# Side-chain chemistry at a minibinder's interface with GreA

A tyrosine on a strand of GreA, offering a hydroxyl amid hydrophobic side chains, was the most distinctive residue of this binding site. The target was transcription elongation factor GreA from Armatimonadota, and its partner was a helical minibinder of 79 residues. All structures and outcomes here were computed predictions, untested by experiment.

Target sequence: MPKDEVILTVESKKKLEEELHRLRTVERARIAEAIRKARSYGDLSENFEYQAARREQAILNGKIAEIEAMLERAKVIEVEEKGWIDVGSKVTLVDASGKQIEYVIVDANSADPLNRRISYDSPIGQALLKRKAGEQVEVRLPNGRTVVYMIEDVSYS

Starting binder: ESLIERAREIQYDLEALLAAYENTDDKEEKKEIKKEMKELKKEMKAFMKVLEGFPGADAKKALKSFEKAIKVLEKIVSQ

Predicted starting complex, target first:
Amino acid sequence: MPKDEVILTVESKKKLEEELHRLRTVERARIAEAIRKARSYGDLSENFEYQAARREQAILNGKIAEIEAMLERAKVIEVEEKGWIDVGSKVTLVDASGKQIEYVIVDANSADPLNRRISYDSPIGQALLKRKAGEQVEVRLPNGRTVVYMIEDVSYS
Amino acid sequence: ESLIERAREIQYDLEALLAAYENTDDKEEKKEIKKEMKELKKEMKAFMKVLEGFPGADAKKALKSFEKAIKVLEKIVSQ
């Protein structure tokens, strides 16, 4: 597999493109207006605001470049029902105690462990990929212990 | 590069511990997982000090993510 390739769903790519468009248009125009206003007043307090607005512009340009780089490296996939776990799948796991928790497998840009969104390239994500309901997976904890989960259900969002 | 890789590894550990904590009702197992979460929180705080010394969007994203994670871990550990 090529290194540094970013796997995105169609939805994730669309969201990045929408954010890029907003940054290139709305935010760029807002900051340009702030710079123009700061220059038109011509005193020291306006020079300070000019410098702050120029800093914002640099940050904006950095954000734009970052999203452009992600989109350039992106390999876009379609989310579809396949009967096995893939990026975009909702996976219900059950452990030995019988407790059920739902996770969503996402691309690397969309990972959010605090909200049960697991990146496909993480150890948990890798253990789950291509598995089906009724299969077991083992996940290693940082201390070296393993936890065994049963895949109860696989669906799509 | 190696900072981004280390940040990613810490995030993977967080993922594993949160999943294990949420998927058990055993009090002793939860207690053991909380101990591991305390150690991860210490590691995250130490690594954040390193990240503060580096400019760049990747370091800022990692700092924001770790700040949110630490708040969640603190709530869990205090239970």

At the start, binder helix 1 ran past that tyrosine, target Y103, and the target loops bearing P113, S122 and P142. Helix 2 faced target N143 and R145, while helix 3 reached target E66 and L114.

## 1. Design A57Y

A57, in binder helix 3, had no steady target contact. Relative to the starting binder, A57Y made the predicted interaction stronger. The tyrosine lay against target I59, G62, K63 and E66 and hydrogen-bonded to E66, probably bridging a gap that alanine could not span. The edit was kept.

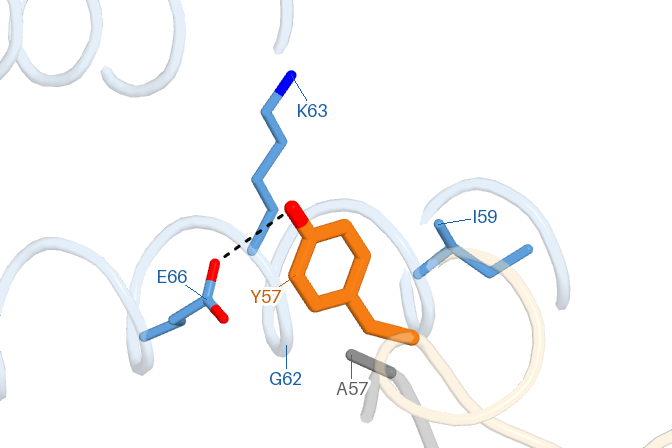
A57Y beside target I59, G62, K63 and E66, with the old side chain gray, the new one orange and target residues blue. Only one of the repeated predictions is pictured each time, with dashes for its possible hydrogen bonds; the text goes by what most predictions agree on, which may be fewer bonds.

## 2. Design A20V and N23V

In helix 1, A20 touched target L141, while N23 touched target I101 and Y149 and hydrogen-bonded to Y103. Predicted affinity fell relative to the best design so far, and both edits were dropped. V20 added target V147, and V23 added target D95 and Q100 but lost the hydrogen bond. Crowding at 20 or that missing bond could have been responsible.

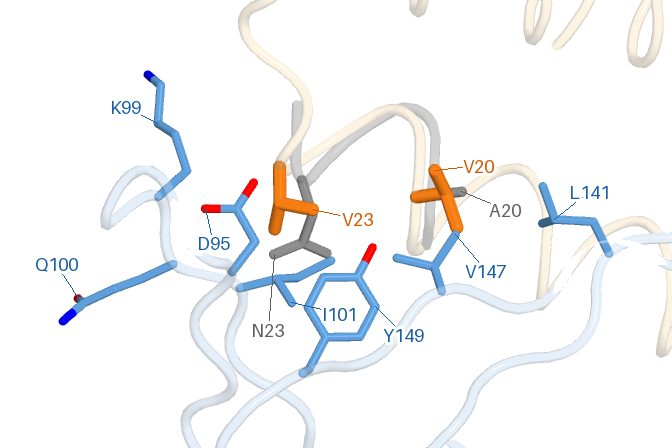
A20V and N23V among target I101, L141, V147 and Y149.

## 3. Design A20L and E29A

A20 rested on target L141, and E29 in helix 2 formed a salt bridge with target R145. With these edits, the modelled hold loosened greatly, and neither was kept. The binder could not be placed reliably. Leucine may have been too bulky, though the bridging carboxylate went too.

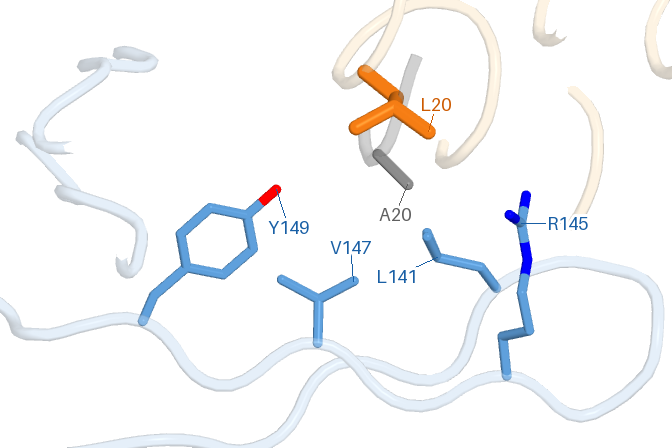
A20L near target L141, R145, V147 and Y149.

## 4. Design L3P and E36D

L3 in helix 1 had no steady contact, whereas E36 in helix 2 hydrogen-bonded to target N143 and paired with R145. The prediction was that these edits strengthened binding, and both were carried forward. P3 made no steady contact either, and D36 kept the salt bridge and a hydrogen bond to N143. The contacts did not explain the gain.

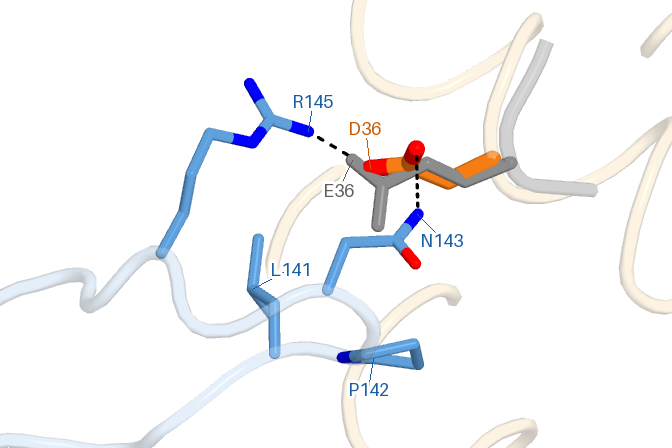
E36D beside target N143 and R145.

## 5. Design Y12T and A69N

Y12 in helix 1 lay on target S122 and P123, and A69 in helix 3 grazed target L114. This variant was predicted to be a far weaker binder than the best design so far and was discarded. No dependable bound arrangement emerged. Losing the ring against proline was a plausible cause, but so was placing a polar amide beside leucine.

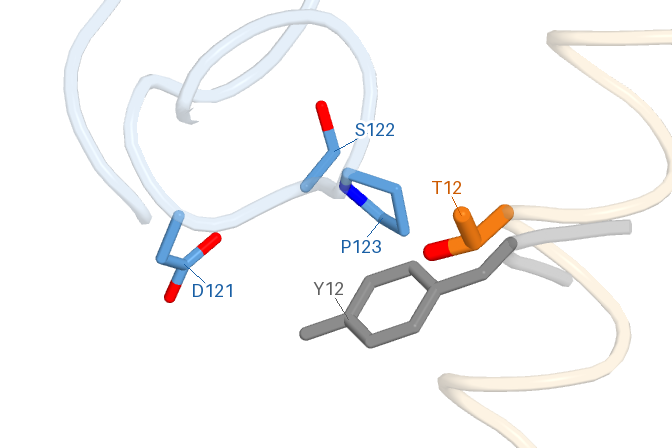
Y12T beside target D121, S122 and P123.

## 6. Design E22D and D36A

E22 in helix 1 contacted target K99, I101, Y103 and R116, while D36 bonded to target N143 and R145. The edits made the predicted interaction neither stronger nor weaker and were not adopted. D22 lost the Y103 hydrogen bond but still paired with R116, and A36 merely rested against N143. The salt bridge at 36 seemed dispensable.

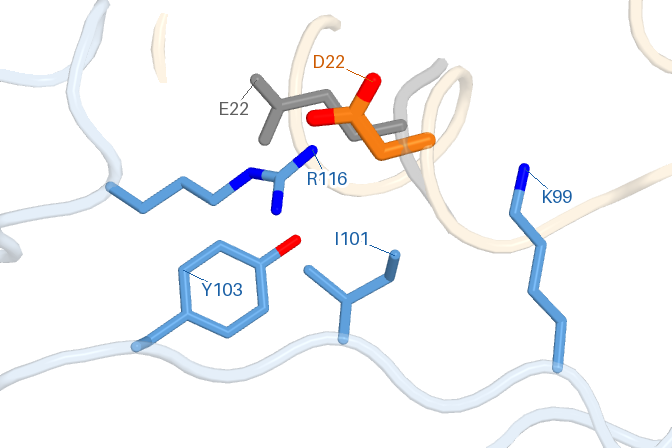
E22D among target K99, I101, Y103 and R116.

## 7. Design K68A

K68 in helix 3 only brushed target L114. For K68A, computed affinity stayed about level, and lysine was retained. Alanine brushed the same leucine, suggesting that the long charged side chain contributed little.

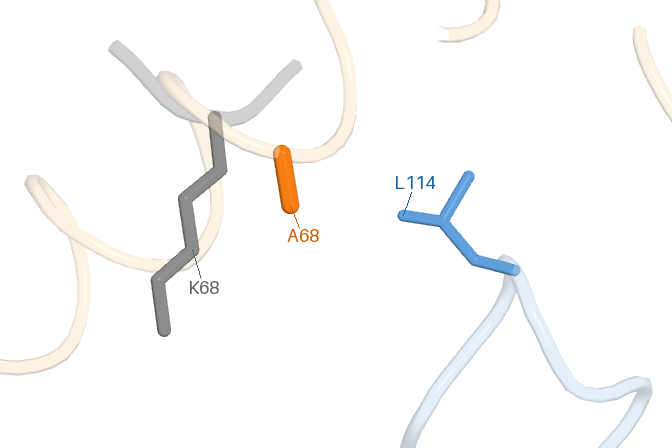
K68A near target L114.

## 8. Design L14A

L14 in helix 1 made marginal contact with target L114. With L14A, the predicted hold loosened, so leucine stayed. Alanine had no steady contact, binder E15 lost target I118 and S122, and binder L18 lost target P113. Leucine may have helped position its neighbours.

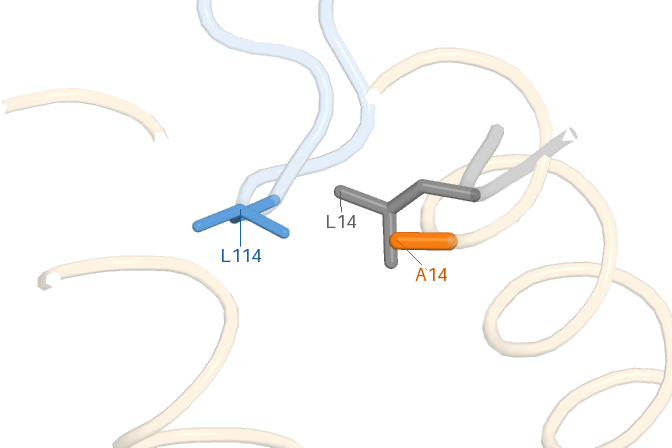
L14A near target L114.

## 9. Design A20G and N23W

A20 touched target L141 and made a backbone hydrogen bond to target Y149, while N23 bonded to target Y103. The pair was expected to weaken binding greatly and was rejected. G20 scarcely reached L141, and W23 pressed against target L93, I101, Y103 and Y149. Both hydrogen bonds vanished, as did binder D36's salt bridge. Glycine may have destabilized the helix, or tryptophan displaced it.

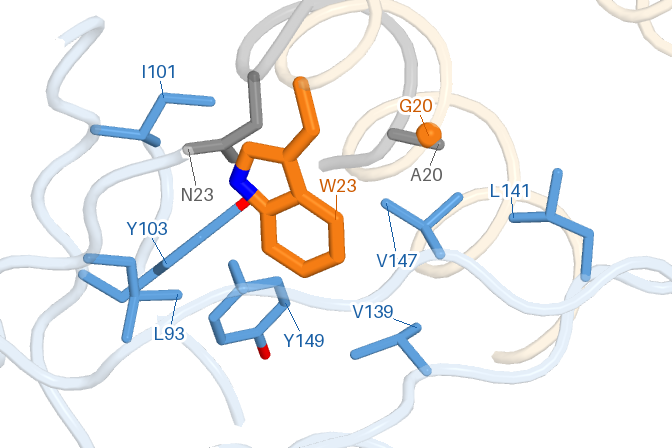
A20G and N23W among target L93, I101, Y103, L141 and Y149.

## 10. Design A20K and E32Q

A20 sat against target L141 and Y149, and E32 in helix 2 skimmed target R145. This variant was modelled as a far weaker binder and was set aside. Its placement was uncertain. A long, charged lysine probably suited that snug hydrophobic spot poorly, although its effect was not isolated.

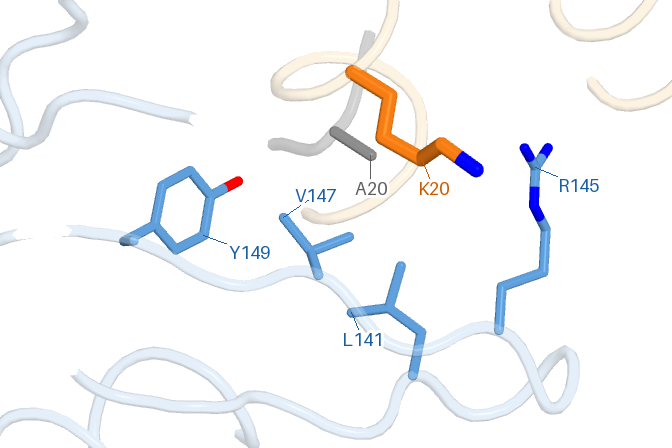
A20K near target L141, R145, V147 and Y149.

## 11. Design N23R

N23 hydrogen-bonded to target Y103 and touched Y149. Relative to the best design so far, N23R made the predicted interaction weaker and was dropped. Arginine lay along target D95, V147 and Y149 without bonding to Y103. As with valine and tryptophan, extra contacts apparently could not replace the small amide's hydrogen bond.

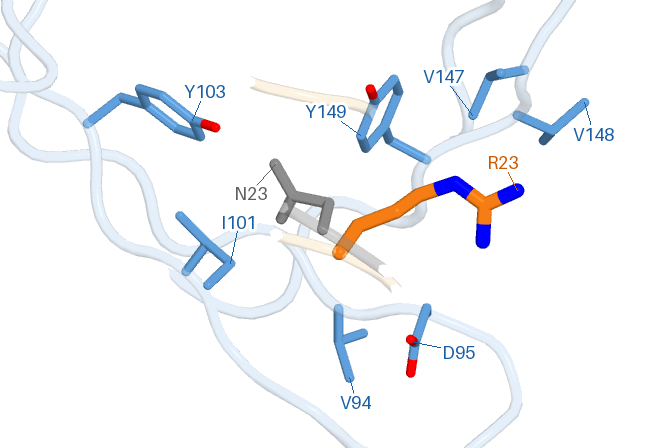
N23R among target D95, Y103, V147 and Y149.

## 12. Design D36Q

D36 bonded to target N143 and R145. For D36Q, predicted affinity stayed roughly level, and aspartate remained. Glutamine hydrogen-bonded to the N143 backbone, while binder E29 took up a salt bridge with R145, perhaps compensating for the lost charge.

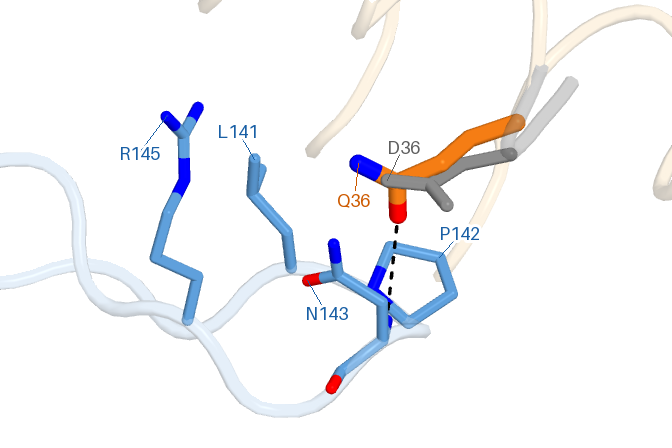
D36Q beside target N143 and R145.

## 13. Design L18T and Y57F

L18 in helix 1 covered target P113 and L114, and Y57 touched target I59, G62, K63 and E66. With these edits, the computed hold loosened, and neither was kept. T18 hardly reached its partners, and F57 retained only K63 and E66. Reduced packing at either site could have explained the decline.

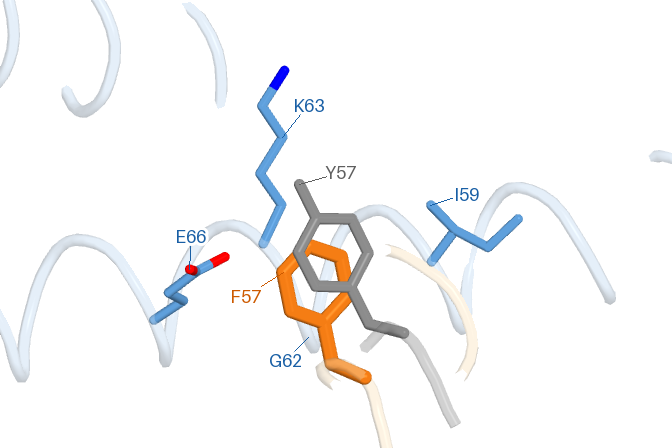
Y57F beside target I59, G62, K63 and E66.

## 14. Design L18F and N23L

L18 lay on target P113 and L114, and N23 met target Y103 and Y149. The prediction was that this pair weakened binding, so it was discarded. F18 lost P113, while L23 gained contacts including target L93 and I101 but could not hydrogen-bond to Y103. That again suggested the bond mattered, though phenylalanine may also have fitted poorly.

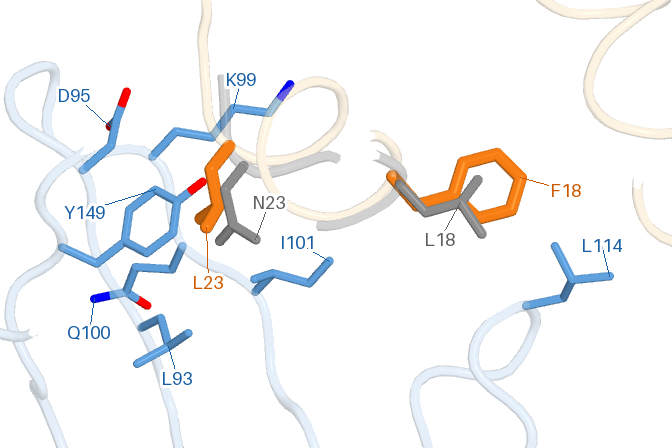
L18F and N23L among target L93, I101, L114 and Y149.

## 15. Design E15A and K60D

E15 in helix 1 touched target P113, I118 and I124 and hydrogen-bonded to S122, while K60 in helix 3 touched target I59. This variant was predicted to be a far stronger binder than the best design so far, and both edits were kept.

A15 touched only P113, and D60 formed a salt bridge with target K63. Binder A19, P55 and Y57 gained contacts with target Y103, I59 and L16, respectively. Burying a carboxylate among hydrophobic groups is costly, so removing one may have helped, as may the new charge pair. Neither edit was tested alone.

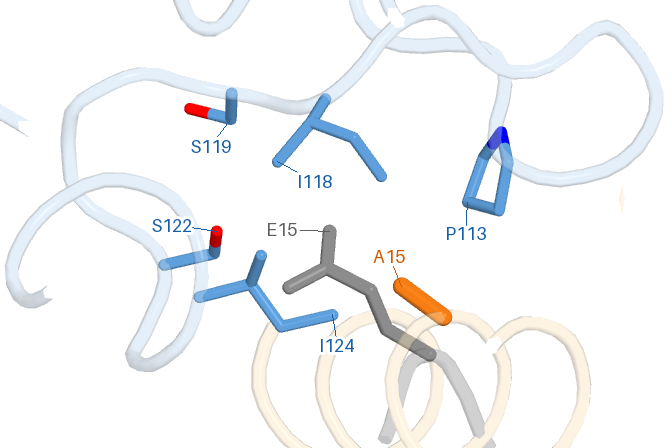
E15A among target P113, I118, S122 and I124.

## 16. Design Y12W

Y12 lay along target D121, S122 and P123, hydrogen-bonding to D121. Y12W made the predicted interaction weaker and was not kept. The binder shifted, with tryptophan meeting target Y103, I124 and V139 and bonding to the R140 backbone. Binder L18, A19 and A20 lost their packing against target P113, Y103 and L141, suggesting that the larger ring had unseated helix 1.

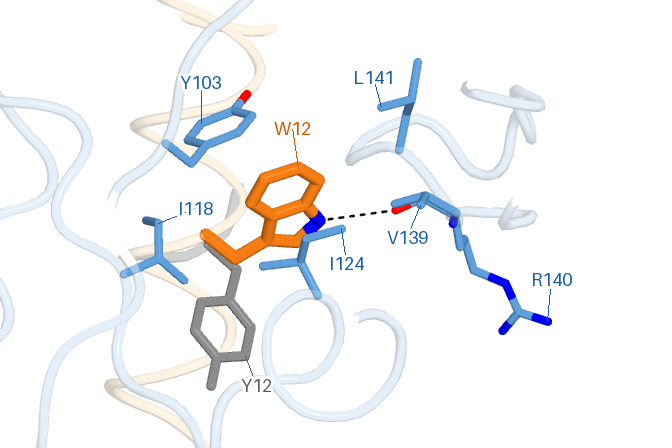
Y12W near target Y103, I124, V139 and R140, with the old binder overlaid on the new pose.

## What this target wants from a binder

Design 15 was the best overall, carrying L3P, E15A, E36D, A57Y and K60D, with predicted binding far stronger than at the start.

Final binder: ESPIERAREIQYDLAALLAAYENTDDKEEKKEIKKDMKELKKEMKAFMKVLEGFPGYDADKALKSFEKAIKVLEKIVSQ

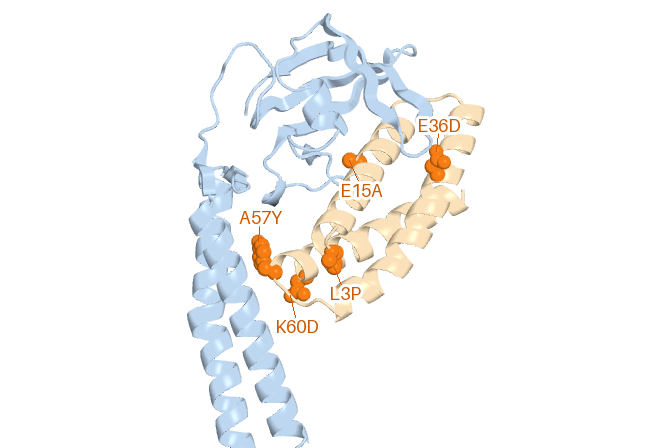
The final complex, with the target pale blue, the binder pale orange and side chains that differ from the start as orange spheres.

Along binder helix 1, the predictions favored tyrosine at 12 against the target's D121 loop, leucines at 14 and 18 by target P113 and L114, alanine at 20 against target L141, and asparagine at 23 bonding to target Y103. In helix 3 they favored tyrosine at 57 against the target's helices, and aspartate at 60 facing target K63, together with alanine at 15 in helix 1. The evidence for 15, 18, 20 and 60 came only from paired edits.

Binder positions 36 and 68 tolerated change, and 22 accepted either acid opposite target R116. The predictions argued against replacing alanine at 20, exchanging the tyrosine at 12 for a smaller or larger residue, or trading the hydrogen bond at 23 for more contact.